# A helical minibinder at the surface of a carbonic anhydrase

The target was a carbonic anhydrase from Anaeroplasma, possibly a single domain of the protein. Enzymes of this family interconvert carbon dioxide and bicarbonate.

Target sequence: MNKRIINKDLALSWLIEGNNDYMDAKQNHHGDISKEIRSHTHHHGQNPFAIIVSCSDSRVIPENIFMKGIGDLFVIRVAGNVLDDYGLASIEYALDHLDCKLIMVLGHTKCGAIGASLEGTHPSYIGLLTNHIKESIGNTMNPTLACKKNVLFEMNRIKKEVINNKEEFNDVLIVGGIYHTSTGKVQIL

Starting binder, 64 residues: SRILTSEELQVKKAVSVYAKIARRARERGNTAGEQKARAKLAELAREYPESGNRFIAERRDELR

Folding the sequences together gives this model.
Amino acid sequence: MNKRIINKDLALSWLIEGNNDYMDAKQNHHGDISKEIRSHTHHHGQNPFAIIVSCSDSRVIPENIFMKGIGDLFVIRVAGNVLDDYGLASIEYALDHLDCKLIMVLGHTKCGAIGASLEGTHPSYIGLLTNHIKESIGNTMNPTLACKKNVLFEMNRIKKEVINNKEEFNDVLIVGGIYHTSTGKVQIL
Amino acid sequence: SRILTSEELQVKKAVSVYAKIARRARERGNTAGEQKARAKLAELAREYPESGNRFIAERRDELR
Repeated sequence: MNKRIINKDLALSWLIEGNNDYMDAKQNHHGDISKEIRSHTHHHGQNPFAIIVSCSDSRVIPENIFMKGIGDLFVIRVAGNVLDDYGLASIEYALDHLDCKLIMVLGHTKCGAIGASLEGTHPSYIGLLTNHIKESIGNTMNPTLACKKNVLFEMNRIKKEVINNKEEFNDVLIVGGIYHTSTGKVQIL
Repeated sequence: SRILTSEELQVKKAVSVYAKIARRARERGNTAGEQKARAKLAELAREYPESGNRFIAERRDELR
């Protein structure tokens, strides 16, 4: 059984430093996507140091934002960074089977799903998404506050629905973040 | 190079983070932050003598 060298606090530092690298990059830099790391993860499996719940927005790419490579992050990516039962199950899997101790719920500025949720009528499957977000944001009409409330709501759901189910999850760190599409900065809540 | 063990890969990643923290602290004149990061590197080298010292040495220029 592998010893977890990258604990939750170092994992958070690593995300923050990776985001600093991302913001400072003068050219296209990326995490390790080498043949070597691909081969390593093929033979040894994955050992991600963080679970990221993020939006599907094409501007919000967790591996790029944090300058991480193959095998570094366990990513759940749905429009509006929301969680359904499959999202919660994926988190539980990573905590239980991959011994991951850090979860970040990552919202972002200029989120289309937040915007749609503030605007009104929601047919078909888009309605499922926007009605869920409406629950998370309540009466808020300010998009910036709505984005933050949605992140906090999903963090609370993870705590209540997954973390509180098992005592071994008591040491898991849940953080919220807001990715600013203008600057590239992840603001830790 | 050869395929690293899972332990070696984790040590390499941890060394990378602390080395970067130390460098940035030095660049900003943050002596306390630099010392703290260097202490963590020394801890890694003590716990993982082979891999820790190897990966720290690979970053010698950054850690001057």

The site comprised the target's N-terminal loop around Ile5, a helical face running from Leu10 through Trp14 to Asp21, and a histidine-rich stretch around His40. The binder met it mainly with its N-terminal loop and first helix. All structures and outcomes here were computed, and none was tested experimentally. Each design was made from, and compared with, the best so far, called the baseline.

## 1. Q10E

Q10E, in the binder's first helix, gave a better predicted binder and became the baseline. Gln10 had rested against target Ile5 and hydrogen-bonded to its backbone. Glu10 touched both Ile5 and Ile6, hydrogen-bonded to the Ile6 backbone and formed a salt bridge with target Arg4. Adding a complementary charge with little change in shape probably explained the gain.

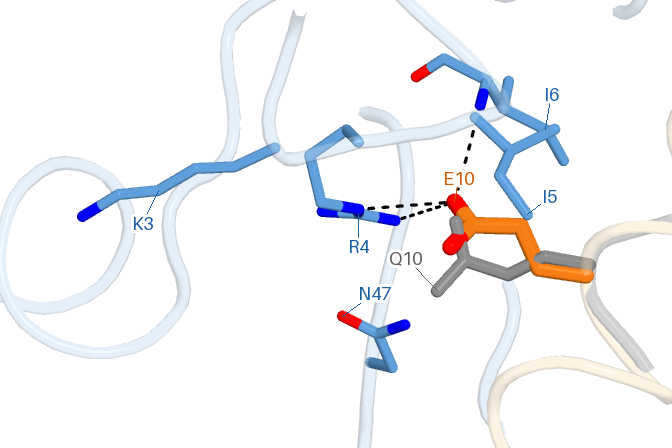
Q10E beside target Arg4, Ile5 and Ile6, with the old side chain gray, the new one orange and target residues blue. Throughout, dashed lines are the polar contacts of just the one model drawn; only those that persist from model to model count as bonds in the text.

## 2. L4F+A14H

L4F+A14H was a large predicted loss, and the binder could not be placed reliably. Its loop residue Leu4 had made a backbone hydrogen bond to target His40, while helical Ala14 had only grazed target Ile5, Ile6 and Leu10. Histidine may have crowded that nonpolar patch, but Phe4 could equally have been responsible.

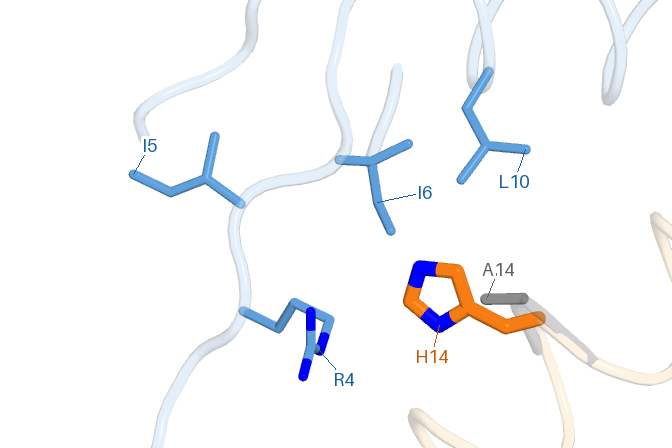
A14H near target Ile5, Ile6 and Leu10.

## 3. A14W+Y48I

A14W+Y48I ranked far worse, with no dependable binding geometry. Tryptophan put a bulky ring system at binder position 14, and isoleucine replaced the loop tyrosine that had leaned on target Ile5. A second loss with a large residue at 14 suggested limited room, although neither design isolated that position.

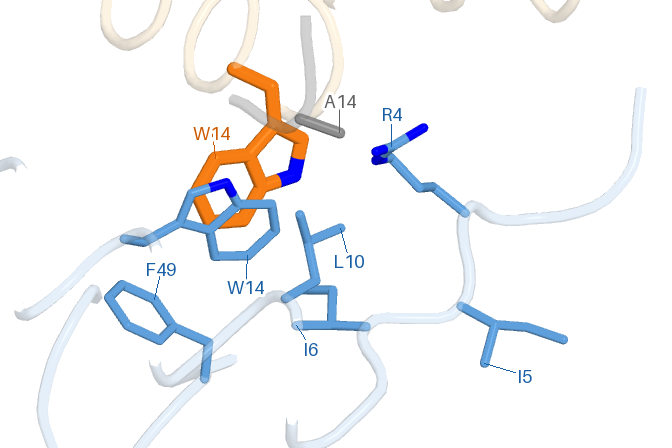
A14W with target Ile5, Ile6, Leu10 and Trp14.

## 4. E10R+Y48R

E10R+Y48R was predicted to destabilize the complex greatly, leaving its arrangement uncertain. Binder Glu10 had paired with target Arg4, so an arginine there could have turned attraction into repulsion. Arg48 also put a charge where tyrosine had covered the nonpolar target Ile5. Either substitution might have sufficed.

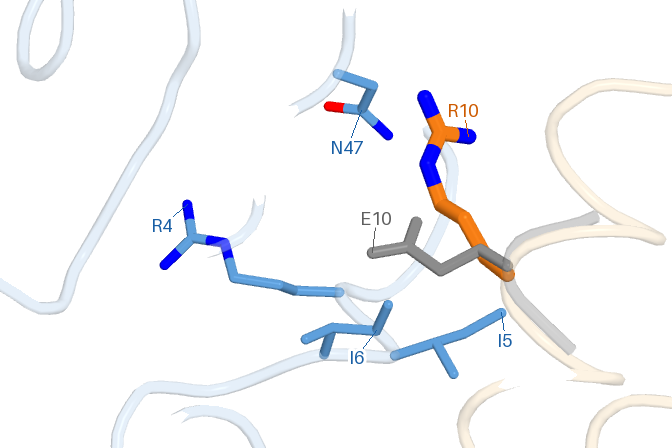
E10R beside target Arg4, Ile5 and Ile6.

## 5. S6R

S6R, early in the first helix, left the ranking essentially unchanged and was not kept. Serine had scarcely reached target His40 and His44, whereas arginine lay against His44 and hydrogen-bonded to Asn47. The binder's loop also gained contacts with target His43 and His44. The cost of ordering and desolvating a long side chain may have offset these additions.

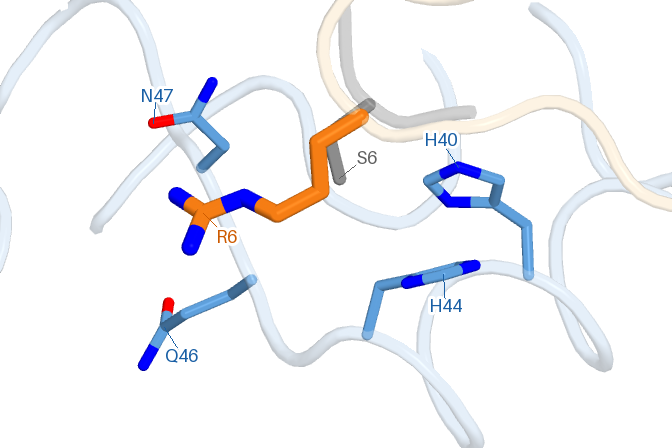
S6R among target His40, His44, Gln46 and Asn47.

## 6. I3K+K13F

I3K+K13F gave a far poorer predicted binder with no well-defined placement. Ile3, in the binder's loop, had touched target His40. Helical Lys13 had laid its hydrocarbon stem along target Ile6 and Trp14 while its amine paired with Asp72. Phenylalanine could not supply that charge, though its effect was inseparable from that of Lys3.

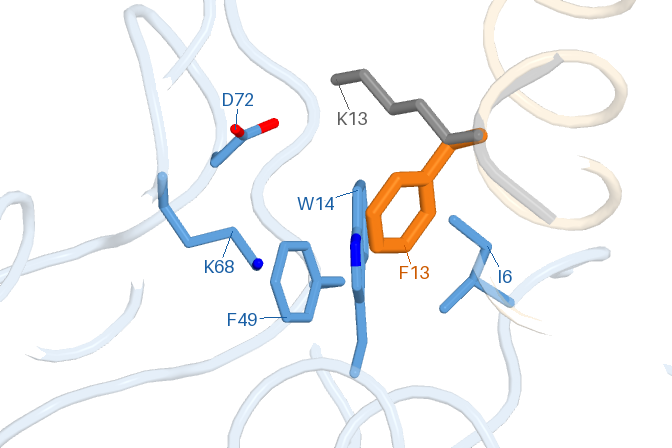
K13F, laid onto the earlier design's pose, near target Ile6, Trp14 and Asp72.

## 7. R28L

R28L made little predicted difference, and the baseline stood. Arg28, far along the first helix, had only brushed target Asn20, and leucine found no lasting partner. Binder Lys20 and Arg24 each lost a contact without evident penalty. Position 28 appeared peripheral in this pose.

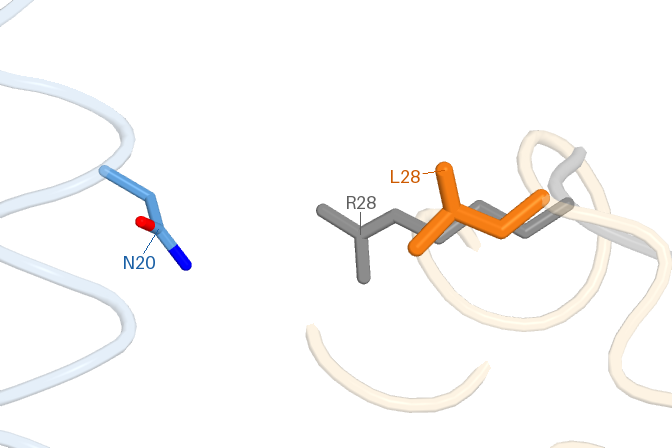
R28L near target Asn20.

## 8. I3M

With I3M the modelled interaction got stronger, and the substitution was carried forward. In the binder's loop, isoleucine had touched target His40, while methionine extended across Ser39, His40 and His43. Its longer, unbranched side chain probably followed the histidine rings more closely.

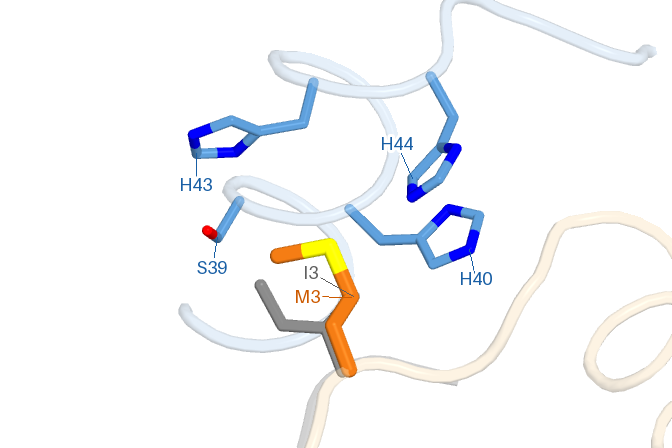
I3M against target Ser39, His40, His43 and His44.

## 9. K13V

K13V ranked worse. Valine kept the binder helix in contact with target Trp14 and also touched Ile6, but the lysine's salt bridge to Asp72 disappeared. Binder Leu9, Lys20 and Arg24 lost contacts as well. Nonpolar contact alone apparently could not replace a residue offering both a hydrocarbon stem and a positive tip.

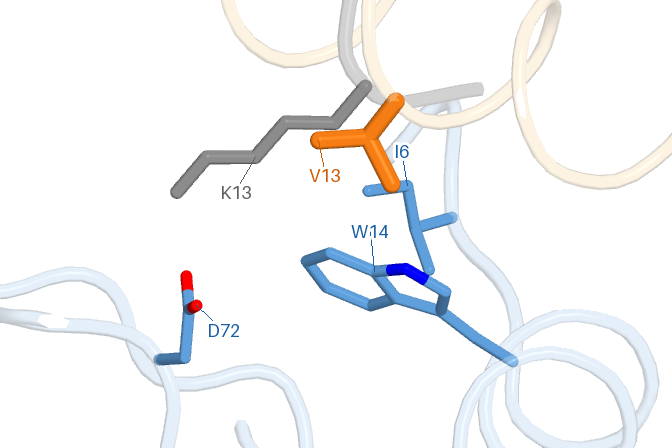
K13V with target Ile6, Trp14 and Asp72.

## 10. V17I+R28I

V17I+R28I, both in the first helix, ranked about level with the baseline and was set aside. Binder Ile17 met target Leu10 and Trp14 just as valine had, while Ile28 had no persistent partner. Binder Lys20, Ile21 and Arg24 lost contacts with target Asp21 and Glu17. The added methylene at 17 brought no evident benefit in this pairing.

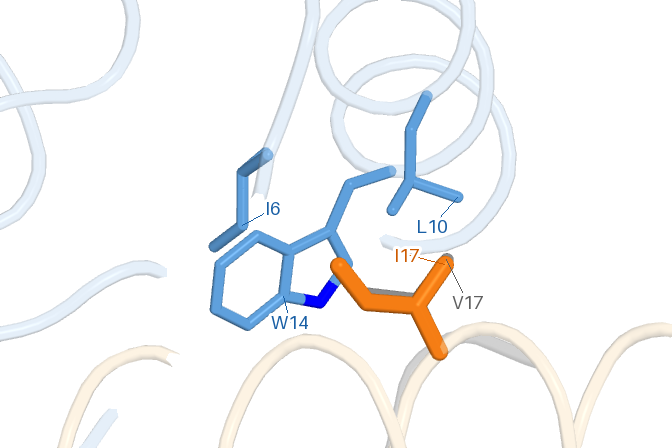
V17I facing target Ile6, Leu10 and Trp14.

## 11. R24Q

R24Q was a large predicted loss. Arg24, in the binder's first helix, had formed salt bridges with target Glu17 and Asp21 and a hydrogen bond to the Glu17 backbone. The shorter, neutral glutamine made no stable contact, and the binder adopted a different pose. Arginine's pairing with these acids therefore seemed to anchor the helix.

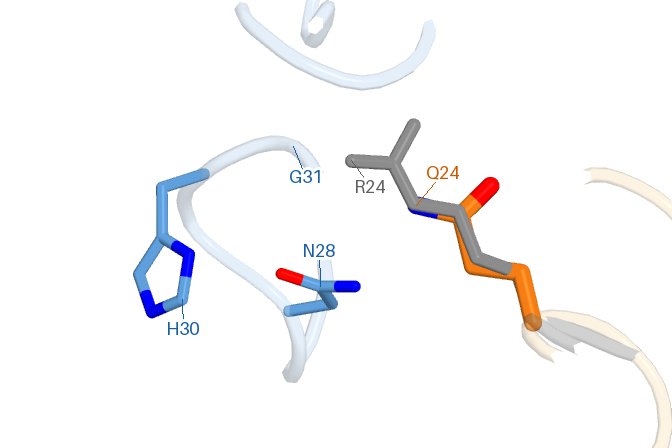
R24Q, with the old binder laid onto the new pose, near target Asn28, His30 and Gly31.

## 12. V17A

V17A gave a far better predicted binder and became the baseline. Alanine touched target Leu10 and Trp14, as valine had, and binder Arg24 actually lost its hydrogen bond to the Glu17 backbone. The contacts did not explain the gain. Alanine favors helices more than the β-branched valine and isoleucine do, and it may also have let the helix sit more comfortably.

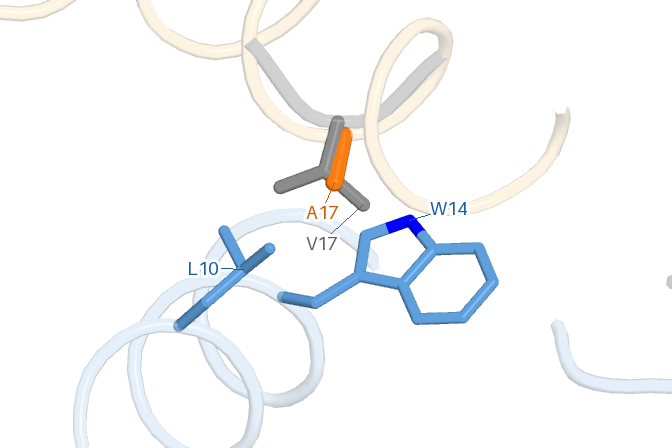
V17A facing target Leu10 and Trp14.

## 13. A17E

With A17E the modelled interaction got much weaker, and alanine was retained. The new binder glutamate hydrogen-bonded to target Trp14 and formed a salt bridge with Lys68, but gave up the contact with Leu10. Binder Glu10, Ile21 and Arg24 also lost interactions. Placing a carboxylate against a nonpolar patch probably cost more than its new partners repaid.

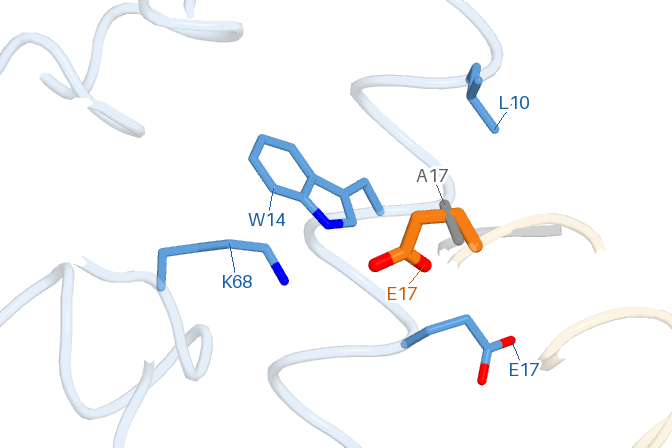
A17E among target Leu10, Trp14, Glu17 and Lys68.

## 14. E10Q+Y48F

E10Q+Y48F was roughly neutral in the predictions and was not adopted. Binder Gln10 touched target Ile5 and Asn47 but lacked glutamate's salt bridge to Arg4 and its hydrogen bonds. Phe48 covered Ile5 as tyrosine had, suggesting that the hydroxyl was dispensable. Either phenylalanine compensated, or the charge at 10 mattered less here than in the first design.

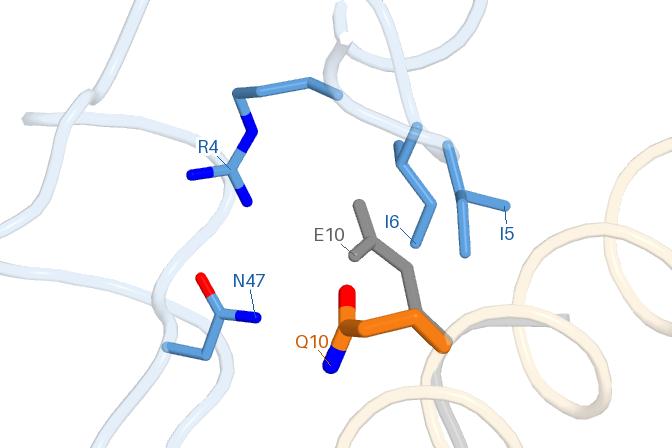
E10Q beside target Arg4, Ile5, Ile6 and Asn47.

## 15. K20W

K20W, in the first helix, was a poorer predicted binder. Tryptophan lay against target Glu17 and Asp21 but could not reproduce the lysine's salt bridge to Asp21, and binder Arg24 lost its own bridge to that residue. A new pairing of binder Arg28 with target Glu17 did not make up the difference. This acidic surface seemed to prefer charge to aromatic bulk.

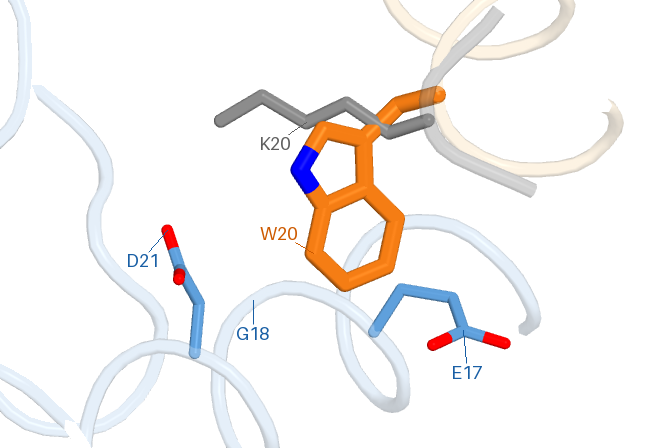
K20W near target Glu17, Gly18 and Asp21.

## 16. S6R+I21L

S6R+I21L, both in the first helix, was predicted to stabilize the complex and was kept. Where serine had hardly made contact, binder Arg6 hydrogen-bonded to target Asn47 and the backbones of His44 and Gln46. Leu21 preserved isoleucine's contact with target Glu17 and added Ser13, while binder Arg28 gained a salt bridge to Glu17. S6R had been neutral on an earlier baseline and I21L was never tried alone, so neither could be given the credit.

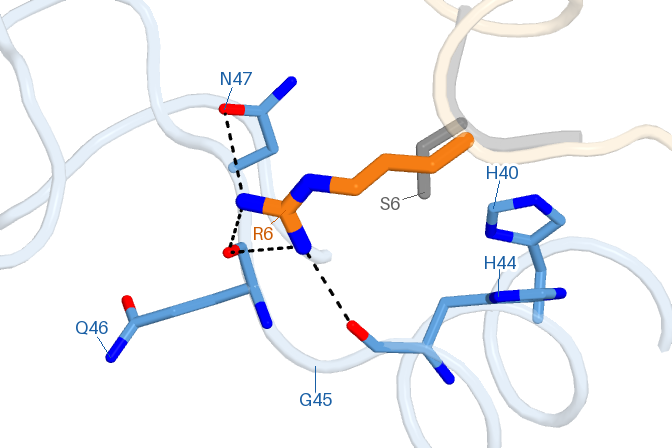
S6R with target His44, Gly45, Gln46 and Asn47.

## What the predictions favored

The best design overall carried I3M+S6R+Q10E+V17A+I21L. It ranked far better than the starting binder and had a confidently modelled interface.

Final sequence: SRMLTREELEVKKAVSAYAKLARRARERGNTAGEQKARAKLAELAREYPESGNRFIAERRDELR

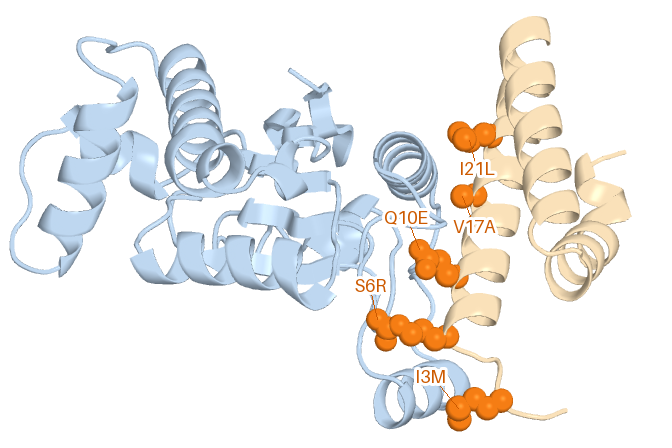
The final complex, with the target pale blue, the binder pale orange and side chains that differ from the start as orange spheres.

The predictions favored a helix with nonpolar contacts at its center and complementary charges around them. Binder position 17 did best with alanine against target Leu10 and Trp14. Positive side chains suited binder positions 13, 20 and 24: lysine for target Asp72, lysine for Asp21, and arginine spanning Glu17 and Asp21. Methionine at 3 suited the target's histidine-rich stretch.

With less certainty, they favored glutamate at binder position 10 opposite target Arg4, an aromatic ring at 48 over Ile5, and Arg6 together with Leu21. Position 28 tolerated nonpolar replacements. The clearest things to avoid were an acid at 17 and removal of the positive charge at 13, 20 or 24. Bulk at 14 and arginine at 10 also looked unfavorable, though each was seen only alongside another substitution.